The target is the IrrE protein: MQCHVTKNLNLTIKDTYNSLVKEFGTNDPLKIIKELGIIVQFANLGENKGLYHTLKIDNITYHCIHINNNLSSKEQRYTLAHELGHYILHKGSNIHFLRRVTNTPLSRQEIEADLFASYFMVSDEEIKEINNLTYISEAYNLDYRICEKRYEYILN

The starting minibinder is: LPNLVRRYIDADDDGDDLLFEIEQIIELAGDRTATARFAMRKTSDGKYYIDIDVTTSDGKEKKLKSEV

Structure prediction before any mutation:
Amino acid sequence: MQCHVTKNLNLTIKDTYNSLVKEFGTNDPLKIIKELGIIVQFANLGENKGLYHTLKIDNITYHCIHINNNLSSKEQRYTLAHELGHYILHKGSNIHFLRRVTNTPLSRQEIEADLFASYFMVSDEEIKEINNLTYISEAYNLDYRICEKRYEYILN
Amino acid sequence: LPNLVRRYIDADDDGDDLLFEIEQIIELAGDRTATARFAMRKTSDGKYYIDIDVTTSDGKEKKLKSEV
Repeated sequence: MQCHVTKNLNLTIKDTYNSLVKEFGTNDPLKIIKELGIIVQFANLGENKGLYHTLKIDNITYHCIHINNNLSSKEQRYTLAHELGHYILHKGSNIHFLRRVTNTPLSRQEIEADLFASYFMVSDEEIKEINNLTYISEAYNLDYRICEKRYEYILN
Repeated sequence: LPNLVRRYIDADDDGDDLLFEIEQIIELAGDRTATARFAMRKTSDGKYYIDIDVTTSDGKEKKLKSEV
């Protein structure tokens, strides 16, 4: 039961990622964000990596992503992809998500956004070729549990 | 409710830690703008929330609060 639920989630997220890349012709999350009309700002967010939220002004909903400007390019790519995941997967609610640098337990929505973001960072083929989850987790700055979910899906 | 923005800013400073505060300007239709101020705070018992204060160039105001 749990394995079946995990497989369905990963398949849904992988299909969502592939459709998005095909639609926009790129896997650059910043380019996709801009093409979707999402407002993006790089700013000092303290210890937090990023934030996705909505604002309704004059009956128009604005989608906003904030990225901490003290992150490396790789970390910004991951964080952009993570916040884009909230827009894609969790759209339609006034949700405020802050990605912390601390080791906080992951909610379901954060797991979904992290799994989505992982596809921007590393391919299934690369995970299979490397066959070392600790290395992938460290090299791509991915939560080990996300790497496990990707690996389990690939080996099914 | 006149002066709501000023009252909320003052009230939030008394007991909660300010973690960051950022401002974003959003271009609206008709050459108007919205200024959105985001303040992330932490309560003494460790809960996080964001205060969002939006004002438009034509004088509209909106406040939002969300727990993280």

Every structure here, and every gain, loss or tie in binding, is a computational estimate rather than a measurement.

The first design is E23D/Q24L/F38Y/I50V. Binder E23 makes a backbone hydrogen bond to target Q41, while Q24 touches target Q41 and H66, F38 touches target H53 and H66, and I50 touches target L51 and L98. As modeled, the mutations appear to impair binding, so the start remains the running best. The pose shifts, L24 keeps only H66, Y38 meets L51 and H53, and D23 and V50 lose steady contact. The shorter valine may contribute, but its effect is not isolated.

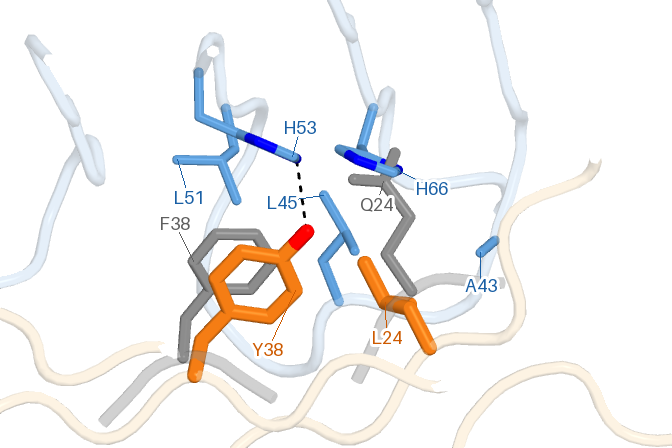
Q24L and F38Y near target L51, H53 and H66, with the old binder laid onto the new pose, old side chains gray, new ones orange and target residues blue. Only one of the repeated predictions is pictured each time, with dashes for its possible hydrogen bonds; the discussion ignores those that don't recur across predictions.

F20N/K62L replaces a ring resting on target L45 and a lysine hydrogen-bonded to the backbone of target K56. The variant is expected to fall far short of the running best. It cannot be placed reliably on the target, perhaps because two anchors change at once.

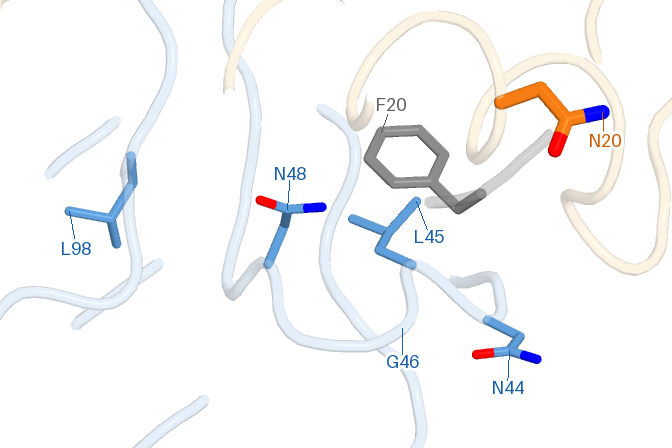
F20N near target L45 and N48.

E23L/I50N alters the residue bonded to target Q41 and the isoleucine against target L51 and L98. Predicted association deteriorates. L23 keeps the backbone bond, but N50 loses steady contact, suggesting that a small polar amide suits these leucines poorly.

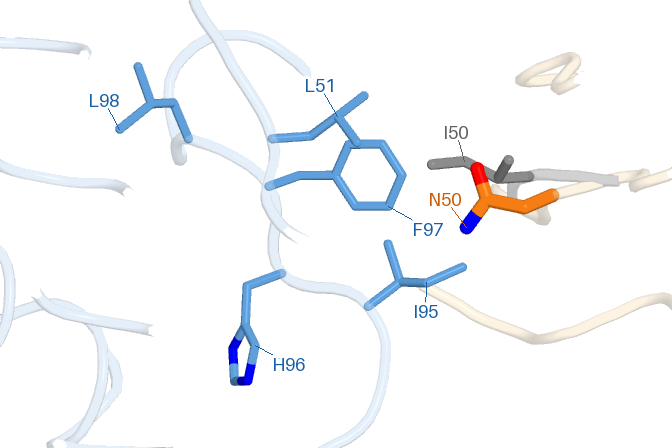
I50N near target L51 and L98.

Q24K/K62R changes the glutamine against target Q41 and H66 and the lysine bonded to target K56. In the model, this appears to weaken binding. R62 preserves the bond, while K24 trades H66 for target I39, and binder M40 leaves target N48. Those losses may outweigh the new contact.

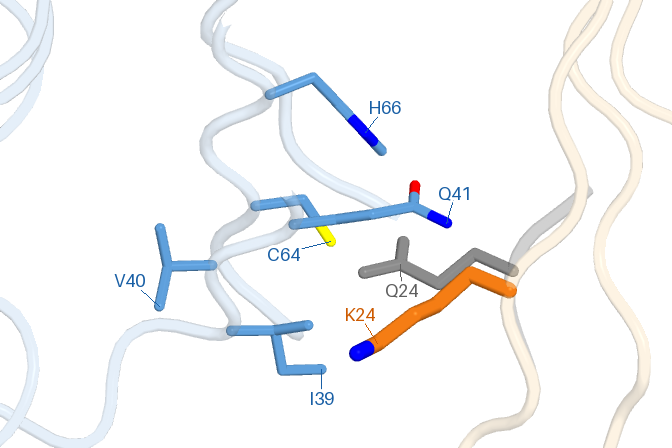
Q24K near target I39, Q41 and H66.

In L28K/Y48F, the original leucine lies against target I57 and Y62, and the tyrosine against target R100. This design is expected to bind much less well than the running best. No dependable pose emerges. Putting a charge against nonpolar side chains is a plausible cause, though the lost tyrosine hydroxyl could also matter.

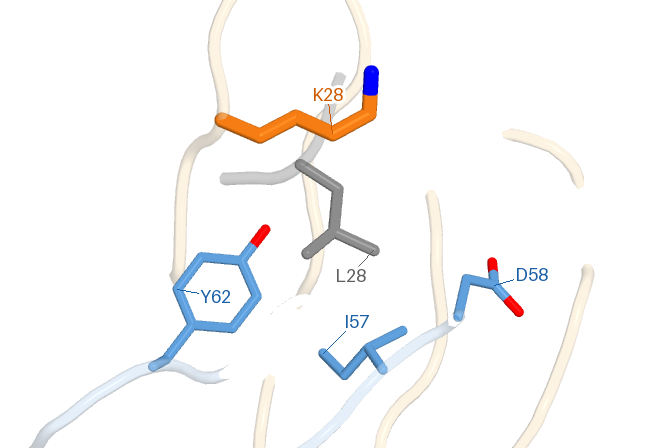
L28K near target I57, D58 and Y62.

F20D/K62Q/L64E/S66Y changes residues that respectively touch target L45, bond to K56, graze L55 and rest on H96. Computed association deteriorates sharply. The binder's placement becomes uncertain, so contacts cannot show which mutation is responsible.

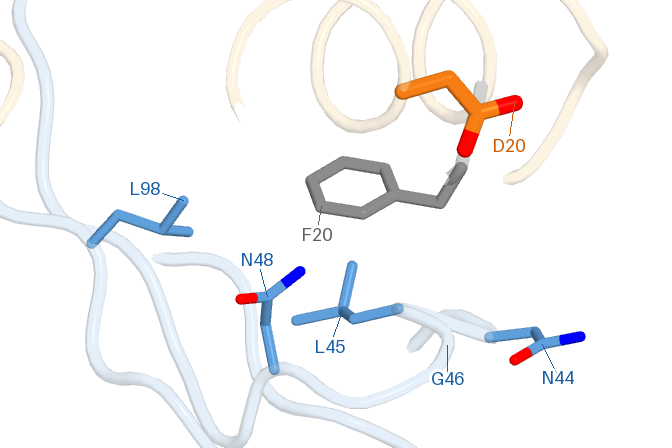
F20D near target N44 and L45.

Next is R32D/F38I/V54L/E67N. Binder R32 forms a salt bridge with target D58, F38 meets target H53 and H66, V54 meets target L55 and I57, and E67 has no steady partner. The modeled combination appears to impair binding. The bridge disappears, I38 only brushes the histidines, and L54 keeps just I57, while N67 grazes target H96. Charge reversal near D58 and loss of the broad ring probably both cost something.

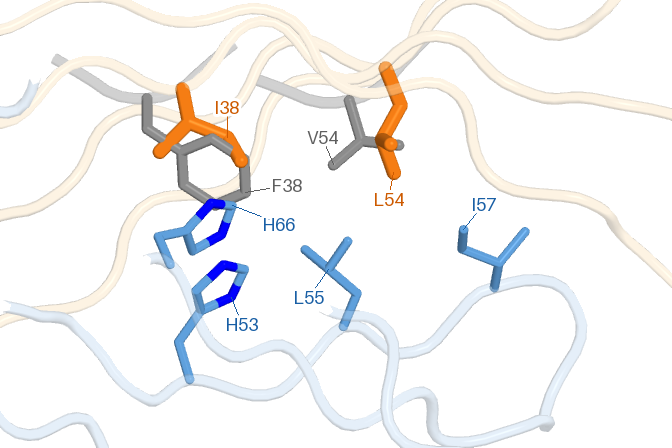
F38I and V54L near target H53, L55, I57 and H66.

F20L/K62R makes conservative changes to the partners of target L45 and K56. The variant is expected to trail the running best by a wide margin. L20 still touches L45, but the pose shifts, R62 hardly reaches K56, and binder F38 loses target H66. Even chemically similar replacements can apparently unseat other contacts.

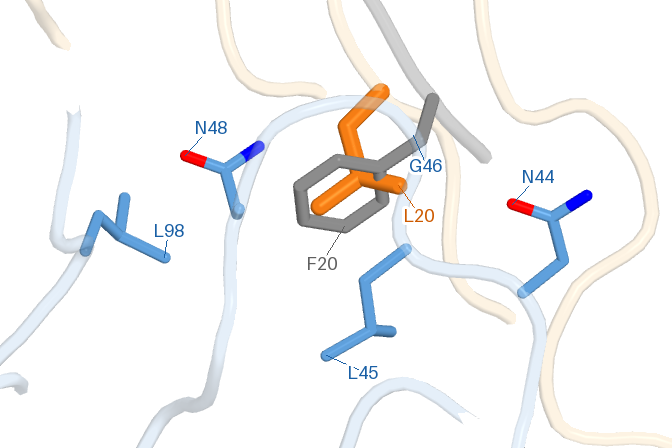
F20L near target L45 and N48.

Q24K/I52L replaces the glutamine on target Q41 and H66 and the isoleucine on target L55. Association seems much poorer in the prediction. K24 again exchanges H66 for I39, now adding a hydrogen bond to the backbone of target V40, and L52 retains L55. Binder M40 again leaves target N48, but these contacts do not explain the size of the drop.

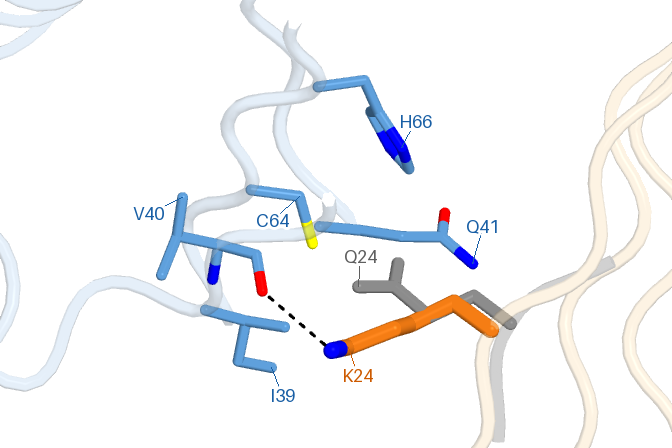
Q24K near target I39, V40 and Q41.

In F20N/A36F/M40R/L64F, the old F20 and M40 touch target L45 and N48 respectively, while A36 and L64 skim target L55. Modeled together, the mutations appear to impair binding severely. There is no trustworthy pose to inspect, although two added rings might crowd L55.

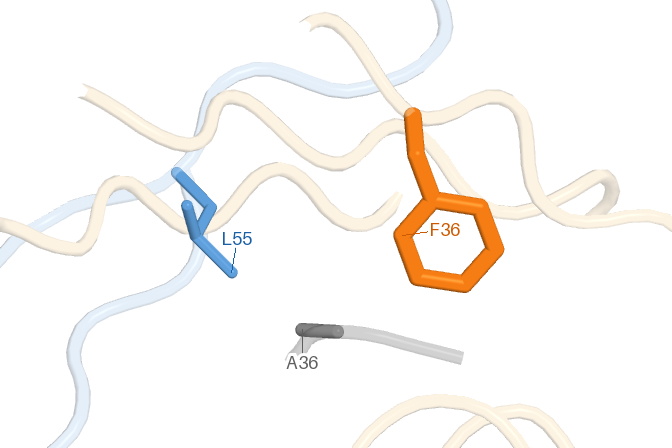
A36F near target L55, with the variant laid onto the earlier design's pose.

R32F/K60Y puts aromatic rings in place of both residues that form salt bridges with target D58. Binding is expected to fall well below that of the running best. No clear pose is found, plausibly because neither ring can balance the aspartate's negative charge.

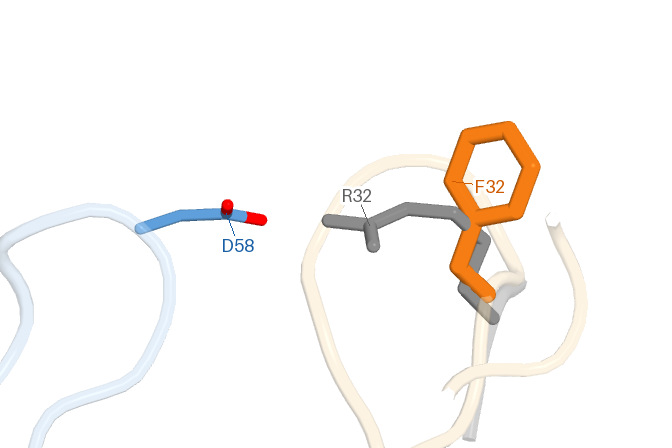
R32F near target D58.

F20L/R32H changes the ring on target L45 and the arginine paired with target D58. Predicted association worsens greatly, and the placement is unreliable. Histidine, shorter and mostly neutral, is probably a poor substitute for arginine, but F20L also occurs in an earlier large loss.

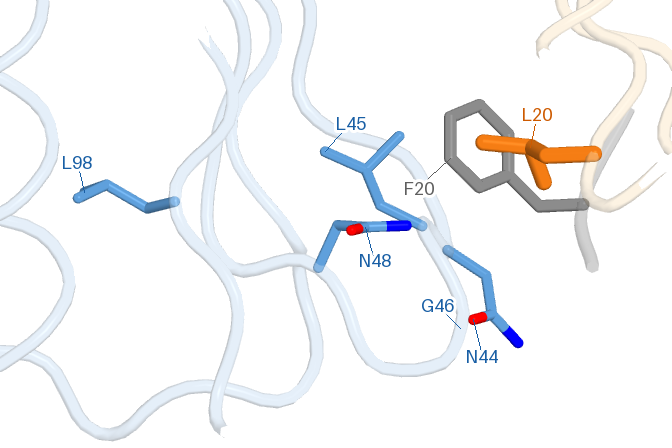
F20L near target L45 and G46.

M40Q/L64D replaces a methionine against target N48 and a leucine only just reaching target L55. The model appears to leave binding about unchanged, and the mutations are not kept. Q40 hydrogen-bonds to N48, while D64 has no steady contact. Both positions seem to tolerate polar residues, at least together.

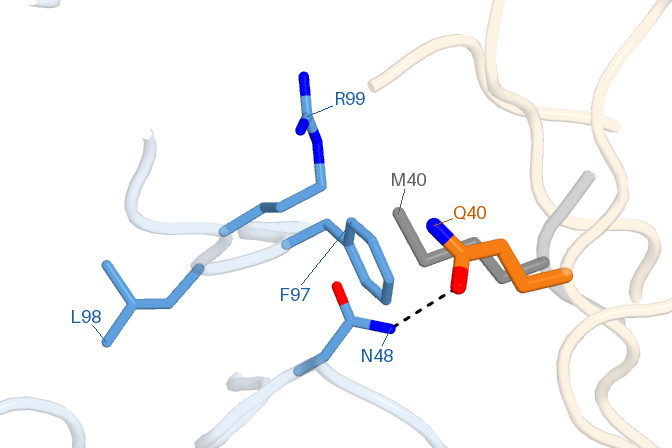
M40Q near target N48 and L98.

F20Q/I50S/S66D/V68T alters the partners of target L45 (F20), L51 and L98 (I50), H96 (S66) and L98 again (V68). The variant is expected to bind far more weakly than the running best. It has no convincing pose, perhaps because so much nonpolar surface is removed at once.

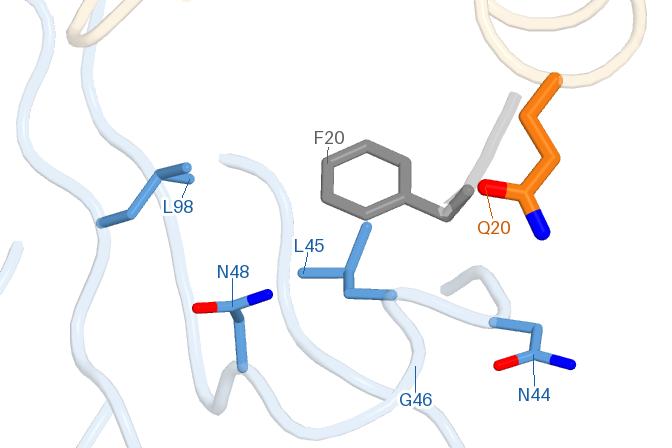
F20Q near target L45 and N48, with the variant laid onto the earlier design's pose.

I50L/K62Q reshapes the side chain on target L51 and L98 and neutralizes the one bonded to target K56. Predicted association improves, making this the running best. L50 touches L51, Q62 keeps the bond to the K56 backbone, binder F20 gains target N48, and binder M40 moves from N48 to L51. Leucine may let its neighbors settle better, and the bond apparently needs no charge, but neither mutation can be credited alone.

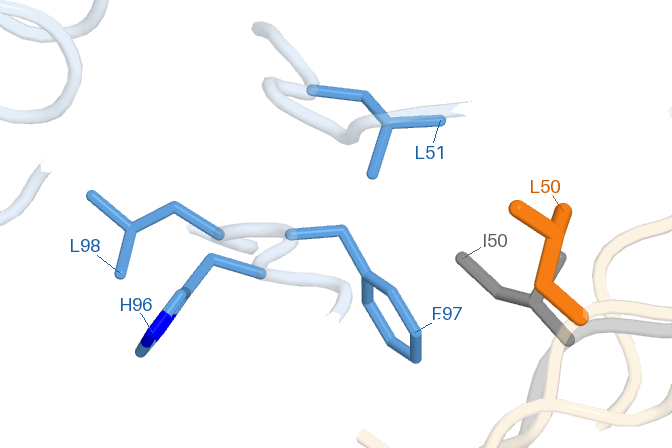
I50L near target L51 and L98.

On that background comes F20Y/E27M/T56A/Q62R. Binder F20 touches target L45 and N48, E27 and T56 graze target Y62 and I57 respectively, and Q62 bonds to target K56. As modeled, the set appears to reduce binding and is dropped. M27 and R62 preserve their contacts, but Y20 loses N48, A56 loses I57, and binder I22 leaves L45. The added hydroxyl may disturb packing along the target's L45 loop.

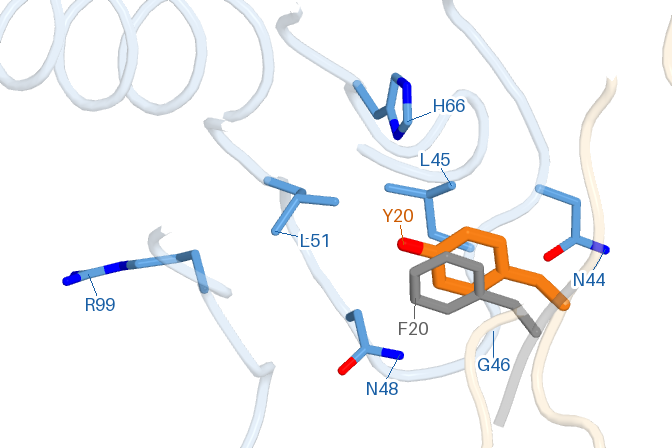
F20Y near target L45 and N48.

F20D/Q24L/S66I/V68L also builds on I50L/K62Q. There, F20 touches target L45 and N48, Q24 touches target Q41, S66 has no steady partner, and V68 touches target F97. The variant is expected to surpass the running best, and it takes its place. In a shifted pose, D20 meets target A43 and N44 and hydrogen-bonds to the N44 backbone. L24 stays on Q41, I66 reaches target H53 and H96, and L68 covers target L51 and L98, although binder E23 loses its backbone bond. Since F20D also appears in a large loss, its value probably depends on its companions, perhaps the larger nonpolar residues at 66 and 68.

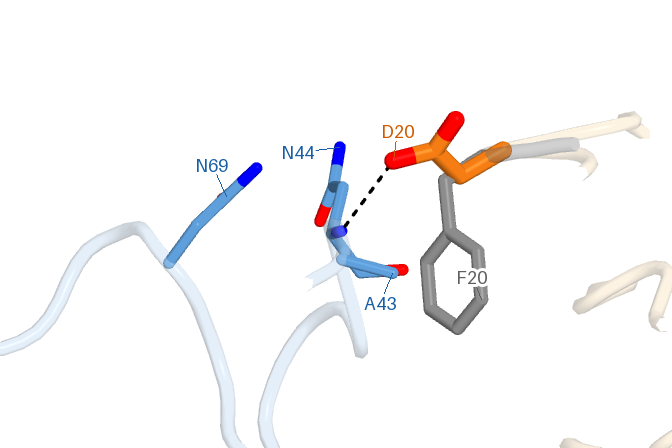
F20D near target A43, N44 and N69, with the old binder laid onto the new pose.

N3R/T55V changes two residues of this running best that lack steady target contacts. Computed association seems to hold, and the mutations are not carried forward. Binder A34 gains target I57, but neither new side chain engages the target, which likely explains the tie.

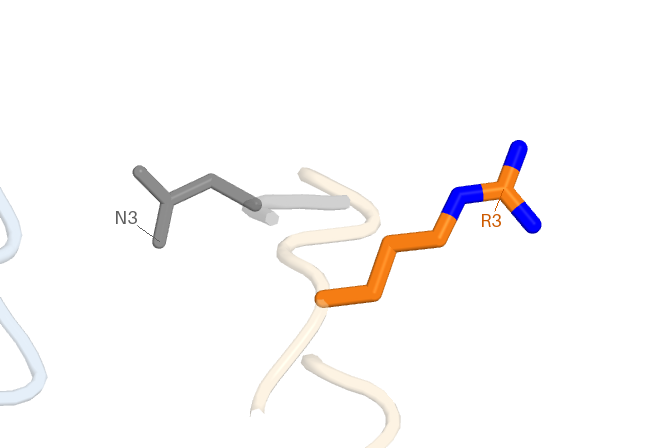
N3R, with the old binder laid onto the new pose and no target residue close enough to draw.

The best design overall carries F20D/Q24L/I50L/K62Q/S66I/V68L, has a confidently modeled interface, and is predicted to bind far better than the start: LPNLVRRYIDADDDGDDLLDEIELIIELAGDRTATARFAMRKTSDGKYYLDIDVTTSDGKEQKLKIEL

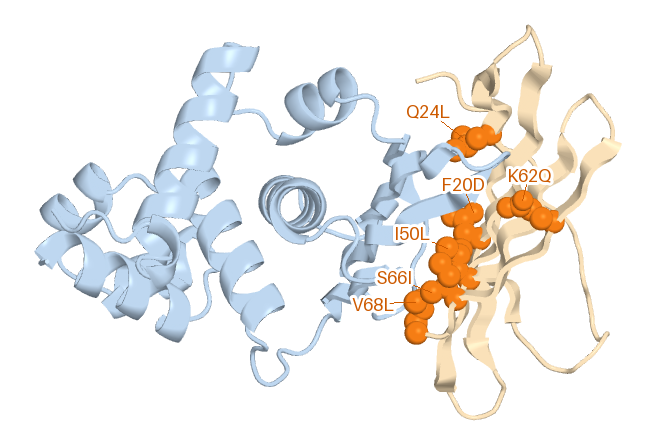
The final complex, with the target pale blue, the binder pale orange and side chains that differ from the start as orange spheres.

For this target, the predictions favor a binder sheet with a largely nonpolar face. Binder I22, L24, I26 and L28 cover target A43, Q41, I39, Y62 and I57, while binder I52 and V54 cover target L55 and I57. Binder F38 and L50 end up against target H66, and I66 and L68 extend the nonpolar face to target H53, H96, L51 and L98. Several of these roles rest on modeled contacts alone, since no mutation is tested singly.

Around that face, the predictions favor positive residues at binder 32 and 60 for target D58, and a hydrogen-bonding residue such as glutamine at 62 for the target K56 backbone. Binder position 20 depends on context, with phenylalanine favored in the starting pose and aspartate accommodated in the shifted one, where binder M40 and Y48 hold the target's L45 to E47 loop. The designs that fare worse suggest avoiding small or polar residues at binder 50, lysine at 24 or 28, loss of the D58 salt bridges, and changes at 20 without supporting packing elsewhere.